The target is a DUF4158 domain-containing protein from Actinomycetes. Its site comprises a helix bearing D33, Q36 and E37, a loop from A39 to S41 that leads to P42 and L45, and a nearby stretch from R77 to L81, where another helix ends.

Target sequence: MTSIERTAYPQFKRLTSARVLHAFFTPTAEETDWAQELARSPQALFALALALKCFQKMARFPSPEEISQVVVDHVRRCLGLAEDVEPDHRAASTAKWHRKKIRARQAWSMTSPGPG

Starting nanobody: QVQLQESGGGLVQAGGSLRLSCTASGRTFDVSVMGWFRQAPGKEREFVATVSLWIPRTDYADSVKGRFTISRDNAKNTVYLQMNSLKPEDTAVYYCAAGRSSRSIRLRINVYWGQGTQVTVSS

In silico complex, binder last:
Amino acid sequence: MTSIERTAYPQFKRLTSARVLHAFFTPTAEETDWAQELARSPQALFALALALKCFQKMARFPSPEEISQVVVDHVRRCLGLAEDVEPDHRAASTAKWHRKKIRARQAWSMTSPGPG
Amino acid sequence: QVQLQESGGGLVQAGGSLRLSCTASGRTFDVSVMGWFRQAPGKEREFVATVSLWIPRTDYADSVKGRFTISRDNAKNTVYLQMNSLKPEDTAVYYCAAGRSSRSIRLRINVYWGQGTQVTVSS
Repeated sequence: MTSIERTAYPQFKRLTSARVLHAFFTPTAEETDWAQELARSPQALFALALALKCFQKMARFPSPEEISQVVVDHVRRCLGLAEDVEPDHRAASTAKWHRKKIRARQAWSMTSPGPG
Repeated sequence: QVQLQESGGGLVQAGGSLRLSCTASGRTFDVSVMGWFRQAPGKEREFVATVSLWIPRTDYADSVKGRFTISRDNAKNTVYLQMNSLKPEDTAVYYCAAGRSSRSIRLRINVYWGQGTQVTVSS
């Protein structure tokens, strides 16, 4: 399914203003803890955090080429990673495992009881 | 497996300072967080502080905020705990801890432990 509203969205660049970056592409402390628990390197942490935030915003996993450099740079800055750290998207089995973990996390978040 | 070696403990007067060190060795490349716990006589081991080795994130127990500072030197696989304004209630064995996340360490899940170093704060 792709809703008609998705076809009406402007190009990815217009969705990456400073307000959109802060609101939708800033990993929380809890998300960062979750990602550090799963990742085996800073590059894998970076890739996992990117995949999570993109999935939360877009309800799909964009290819690495699709992800705006502005979003990539924003997530790097938020995590405090050095400028030469790049996301490790190369291992297909790792990417599949990351996606499985992200889907499970988001399903749990949608079905969990509220606070209290 | 990961080995942790603490150093820097000792006897100090109230109001004084100490700096603890913990060096990690062995299979350390996927250890992403290190930190400190302490255990006073007759009490449970309690969380003190953590620092991430990959990102600039620290977490502190409320009882030490503003007095203790955790830092890291990744080139030496070492973390430090600078303890200032020490109080007699800070007297404890301080244990280095290592794991995969701040949350995991604070919950004591899959944590490697050091042998501990004694800190004694006299009044």

Numbering runs sequentially along each chain, with no antibody scheme, and residues below belong to the binder unless assigned to the target. Every structure is predicted, and every outcome is computed from those structures rather than measured.

Round one combines V33E, S52E and S104I. V33 grazes target Q36, while S52 and S104 hydrogen-bond to target Q36 and E37, respectively. The variant is a far poorer predicted binder, with no reliable pose. Adding two carboxylates beside an acidic helix while removing two hydroxyls is a plausible cause.

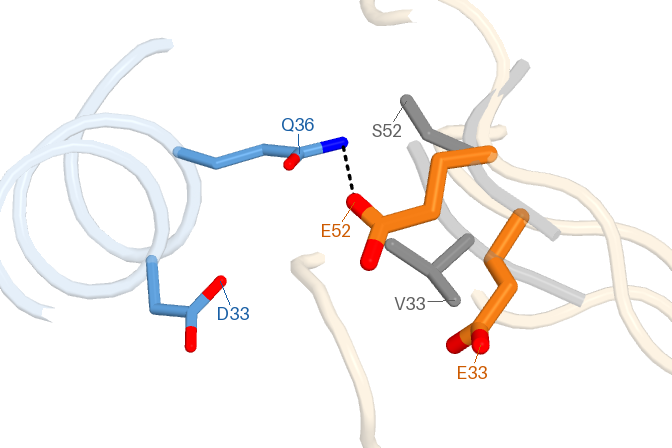
S52E and V33E near target D33 and Q36, with old side chains gray, new ones orange and target residues blue. In every panel, a dashed line is a polar contact in that particular model; a bond that most other predictions lack is treated as absent in the text.

Round two brings S52N, W54Y and S101N. S52 bonds to target Q36, W54 lies across target A39 through P42 and L45, and S101 touches target D33 and bonds to target E37. The trio comes out behind in the prediction. Its placement is uncertain, though tyrosine may cover the loop less fully than tryptophan.

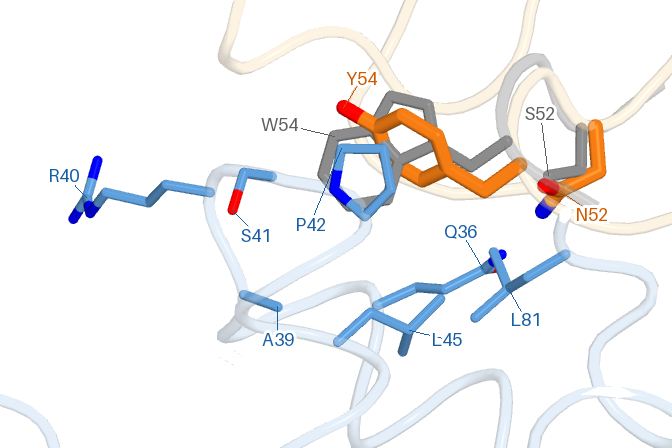
W54Y and S52N with target Q36, A39 through P42, and L45.

In round three, S32L and V33A replace residues that skim target Q36, and S101R replaces the serine bonded to target E37. The set is computed to be strongly unfavorable. No dependable pose emerges, but leucine and arginine could crowd spaces that suit serine.

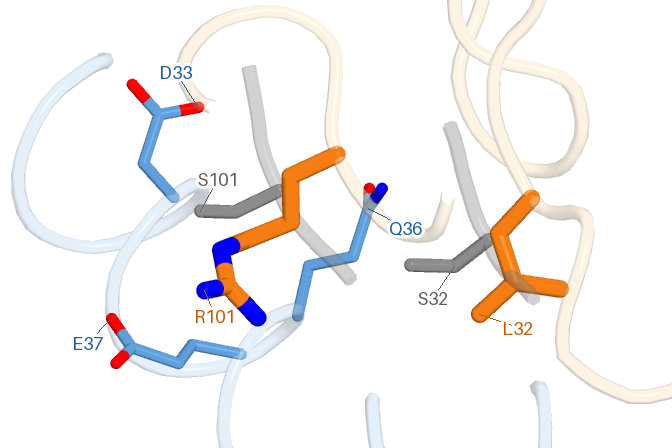
S101R and S32L beside target D33, Q36 and E37.

Round four makes S52Y, R100K and S104A. The serines bond to target Q36 and E37, and R100 to the target backbone from E37 to A39. Predicted binding is about unchanged, so the starting design remains the parent sequence. Y52 bonds to target D33, K100 keeps the bond to target A39, and A104 loses contact, so gains may offset losses.

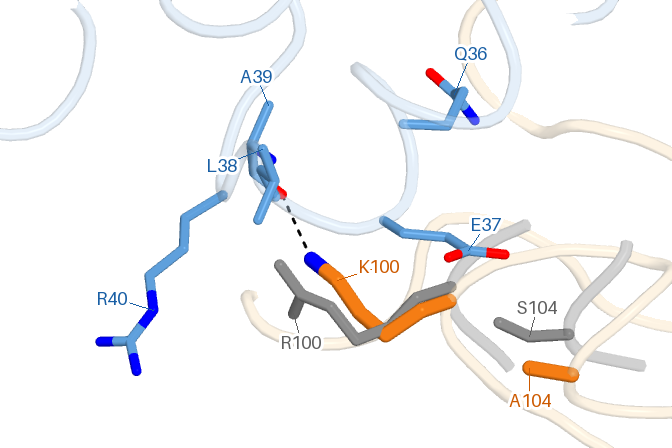
R100K and S104A along target Q36 through R40.

Round five changes one residue, V33T, where valine only brushes target Q36. The result is a better predicted binder and becomes the parent sequence. T33 hydrogen-bonds to that glutamine, as does the R100 backbone, and R103 gains a salt bridge to target E37. Threonine has nearly the shape of valine, so it probably supplies a polar partner without disturbing the fit.

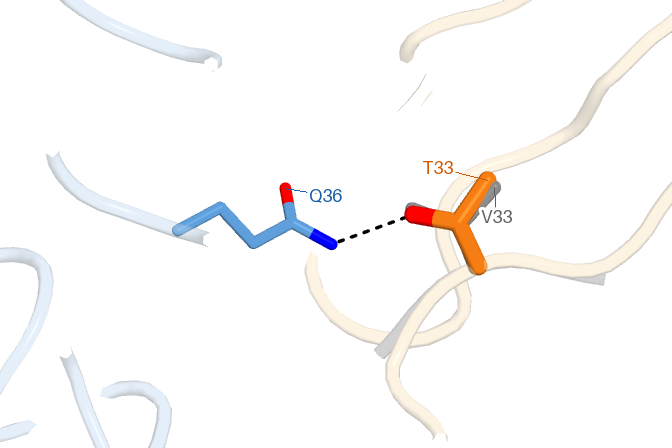
V33T next to target Q36.

Round six introduces S52G, P56D and S102R. S52 bonds to target Q36, P56 rests on target G80, and S102 hardly reaches target D33. The prediction comes out about level, and the mutations are not kept. R102 forms a salt bridge with target D33 and D56 a backbone bond with target G80, perhaps balancing contacts lost around target Q36.

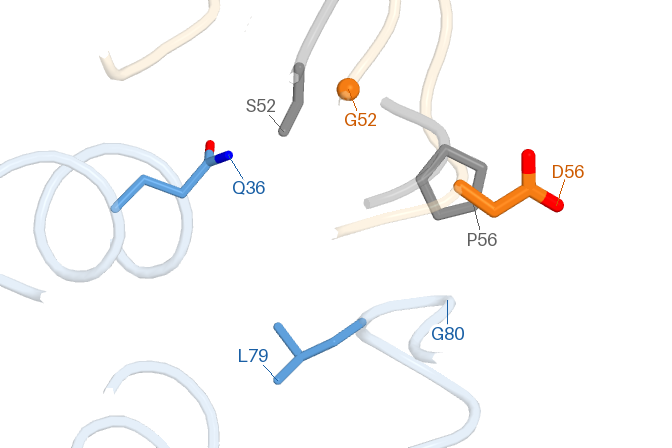
P56D and S52G with target Q36, L79 and G80.

Round seven applies S52T, W54Y and S104K to the serines bonded to target Q36 and E37 and the tryptophan covering the target loop. Together they are predicted to destabilize the complex greatly. Y54 keeps much of the loop contact and K104 pairs with target E37, but S32 and T33 lose their bonds to target Q36. The new salt bridge apparently cannot make up for that disruption.

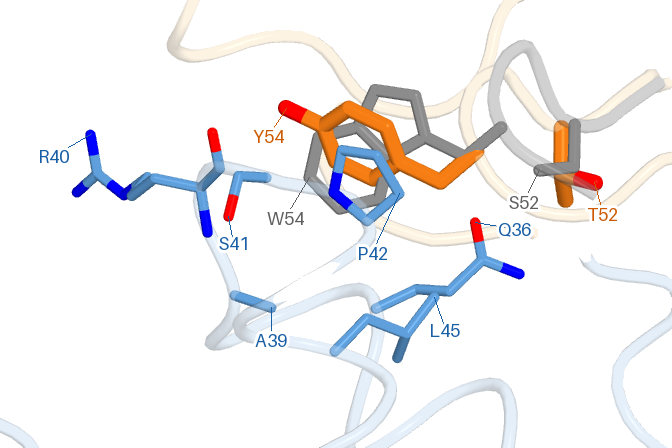
W54Y and S52T against target Q36, A39 through P42, and L45.

In round eight, R103N replaces an arginine that leans on target D33 and forms a salt bridge with target E37. The mutation is computed to be roughly neutral and is set aside. N103 retains only the contact with target D33, suggesting that the bridge contributes little.

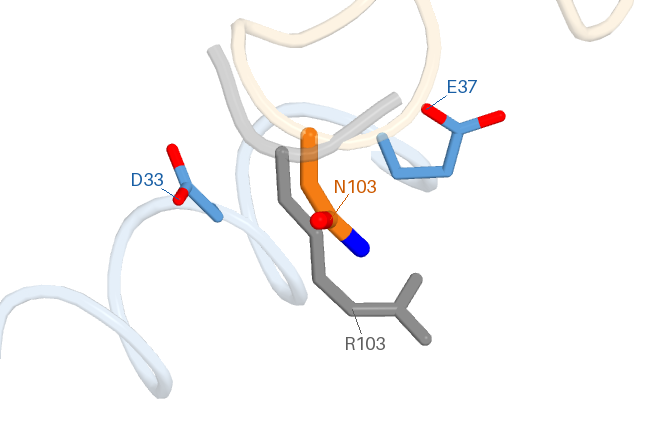
R103N beside target D33 and E37.

Round nine joins T33I, R57G and S104D. T33 bonds to target Q36 and S104 to target E37, while R57 bonds to the backbone of target A29 and pairs with target D33. This design is a poorer predicted binder. None of the new residues holds a steady contact, and the missing polar interactions probably share the blame.

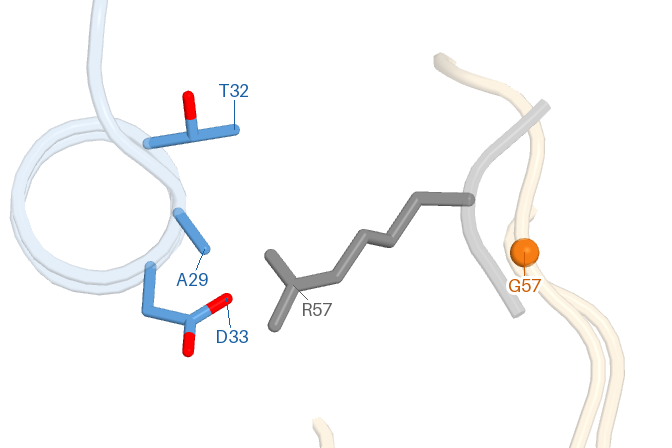
R57G with target A29, T32 and D33.

Round ten tests S32Q alone, at a serine that nestles against target Q36 and bonds to it through the backbone. The variant comes out far behind in the prediction. Q32 reaches the backbone of target A39 instead, while T33, W54 and R100 lose contacts with target Q36. The longer side chain seems to unsettle the whole cluster.

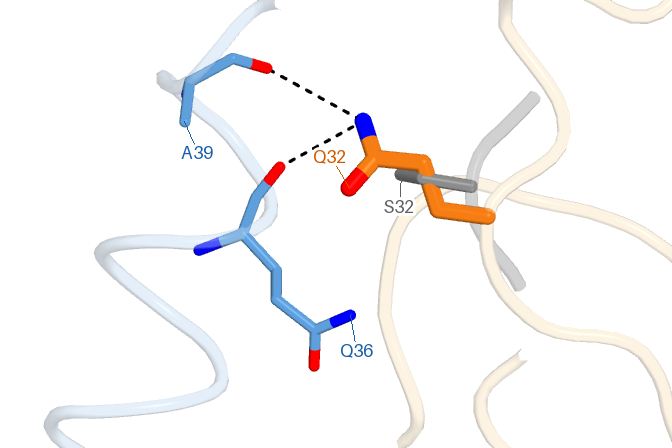
S32Q near target Q36 and A39.

Round eleven makes S32T, P56V and R103D, where S32 meets target Q36, P56 meets target G80, and R103 pairs with target E37. The combination is computed to be highly unfavorable. V56 gains a backbone bond to target L79, but T32 scarcely reaches the glutamine and D103 sits near target D33. Charge repulsion and a poorer fit at position 32 may both contribute.

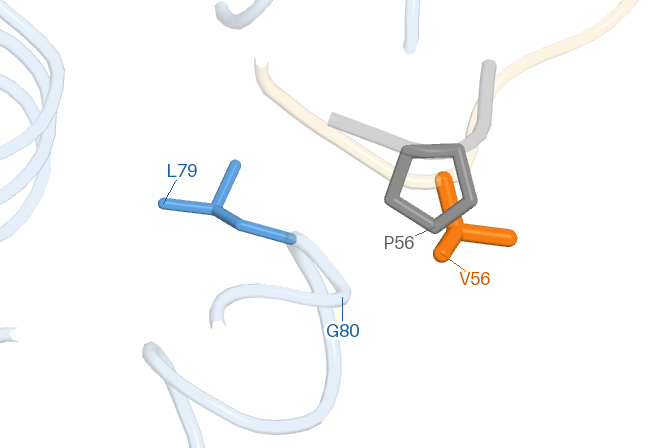
P56V alongside target L79 and G80.

Round twelve isolates S52Y, replacing the serine bonded to target Q36. It is predicted to destabilize the complex. Y52 again bonds to target D33 and lies against target Q36, but T33 loses its bond to that glutamine. The parent sequence in round four has no such bond to lose, which may explain why the ring is tolerated there.

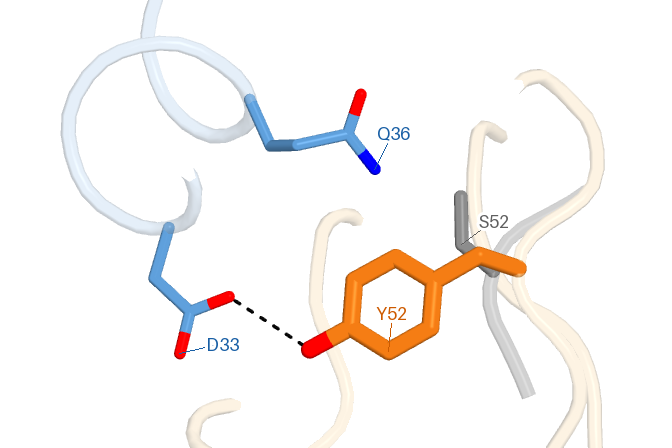
S52Y with target D33 and Q36.

Round thirteen combines F29D, P56R and R100H. F29 has no lasting contact, P56 rests on target G80, and R100 bonds to the target backbone close to the positive target R40. The variant comes out ahead in the prediction, and all three mutations carry forward. R56 adds a backbone bond to target L79, H100 bonds to the backbone of target Q36, E37 and A39, and D29 makes no steady contact. Relief of repulsion and added backbone bonding are both plausible causes.

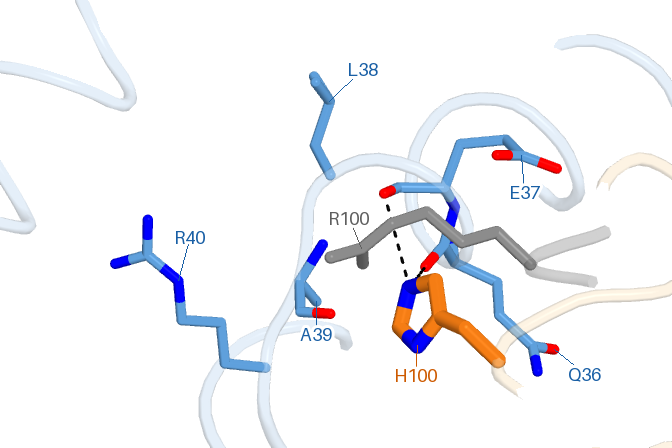
R100H along target Q36 through R40.

Round fourteen brings R57L, S101D and R108G. R57 touches target T32 and pairs with target D33, S101 bonds to target E37, and R108 has no steady partner. The set is computed to be favorable and enters the parent sequence. L57 settles against target D33 and Q36, and R56 gains a bond to the backbone of target C78. These gains may outweigh the lost bond from T33 to target Q36 and the placement of D101 beside the like-charged target E37, though the contacts do not fully explain the result.

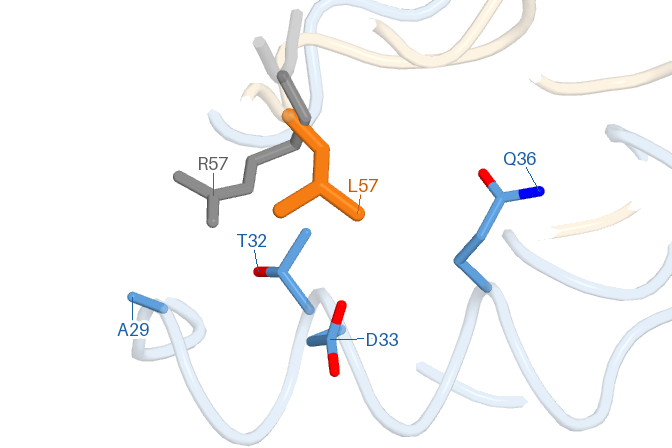
R57L with target A29, T32, D33 and Q36.

Round fifteen introduces S32N, W54F and D101V. S32 bonds to target Q36, W54 covers the target loop, and D101 lies against target E37. A much poorer predicted binder results, without a trustworthy pose. Extra bulk at position 32 or a smaller ring at 54 could be responsible.

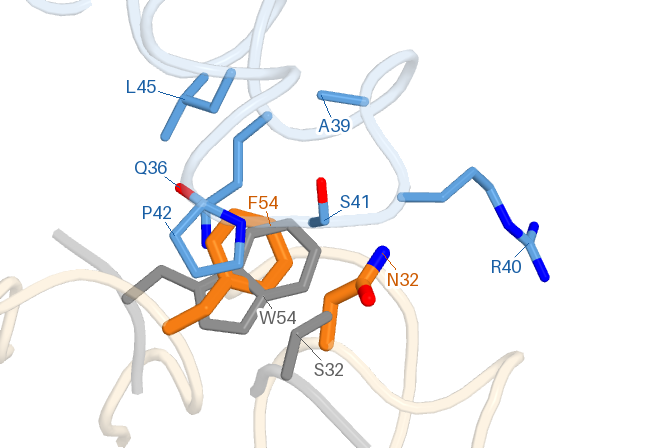
W54F and S32N near target Q36, A39 through P42, and L45.

In round sixteen, T33A, W54L and D101S alter a light contact with target Q36, the cover over the target loop, and a contact with target E37. The design falls far behind in the prediction and cannot be placed with confidence. Since earlier parent sequences accommodate S101, suspicion falls on the other two mutations, especially the loss of the broad indole ring.

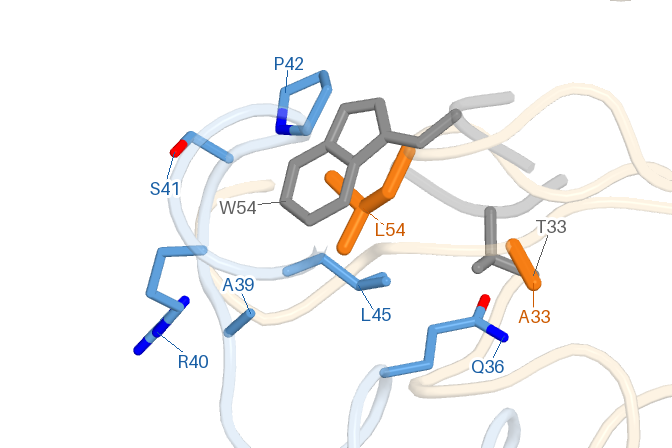
W54L and T33A with target Q36, A39 through P42, and L45.

Round seventeen makes S32I, R56K and R103M. S32 bonds to target Q36, R56 to the target backbone from R77 to L79, and R103 touches target E37. These mutations are predicted to destabilize the complex severely, leaving the pose unresolved. Isoleucine may crowd position 32, and lysine may bridge backbone carbonyls less well than arginine.

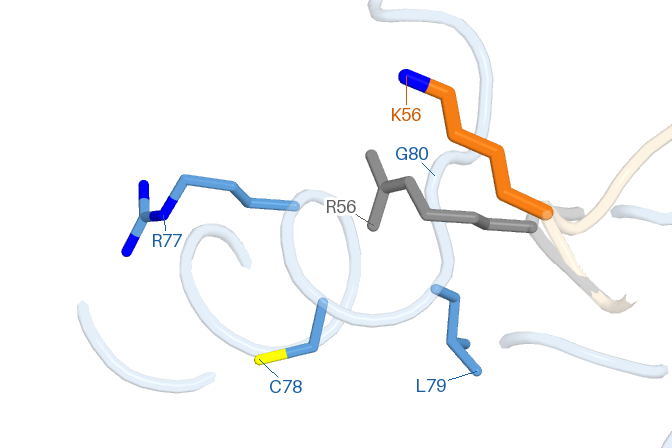
R56K, laid onto the earlier design's pose, beside target R77 through G80.

Round eighteen applies S52Y, L57V and D101N. S52 bonds to target Q36, L57 lies on target D33 and Q36, and D101 meets target E37. The variant is a far poorer predicted binder, with no settled pose. Tyrosine may repeat its effect from round twelve, compounded by the shorter reach of valine.

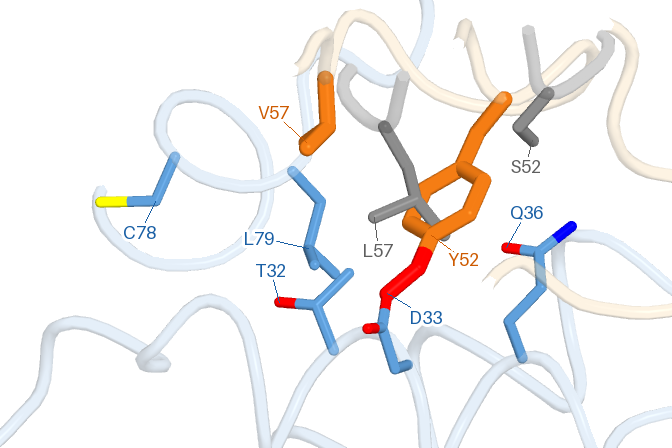
S52Y and L57V with target T32, D33, Q36, C78 and L79.

The best design comes from round fourteen and is a far better predicted binder than the start, with a confidently modelled interface. It carries F29D, V33T, P56R, R57L, R100H, S101D and R108G.

Its sequence: QVQLQESGGGLVQAGGSLRLSCTASGRTDDVSTMGWFRQAPGKEREFVATVSLWIRLTDYADSVKGRFTISRDNAKNTVYLQMNSLKPEDTAVYYCAAGHDSRSIRLGINVYWGQGTQVTVSS

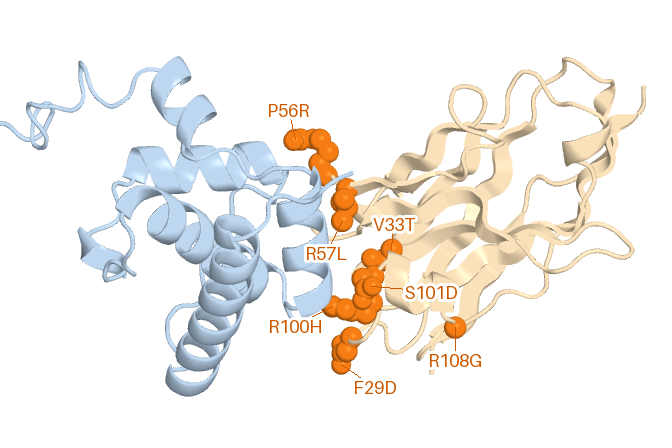
The final complex, with the target pale blue, the binder pale orange and side chains that differ from the start as orange spheres.

The predictions favor a binder that surrounds target Q36 with small polar side chains: serine at 32 and 52, and threonine at 33. V33T is the only gain traced to a single mutation, although its hydrogen bond does not persist in the best design. They also favor tryptophan at 54 over the target loop, with I55 against target L45, L79 and L81. Every variant lacking W54 falls behind, though always with other mutations present.

Around this core, the favored design uses arginine at 56 and histidine at 100 to bond to the target backbone at helix ends, and leucine at 57 to lie along the acidic helix, each supported only as part of a group. Salt bridges to that helix appear dispensable. The predictions argue against enlarging position 32, shrinking the ring at 54, or placing a bulky side chain at 52 once T33 is present.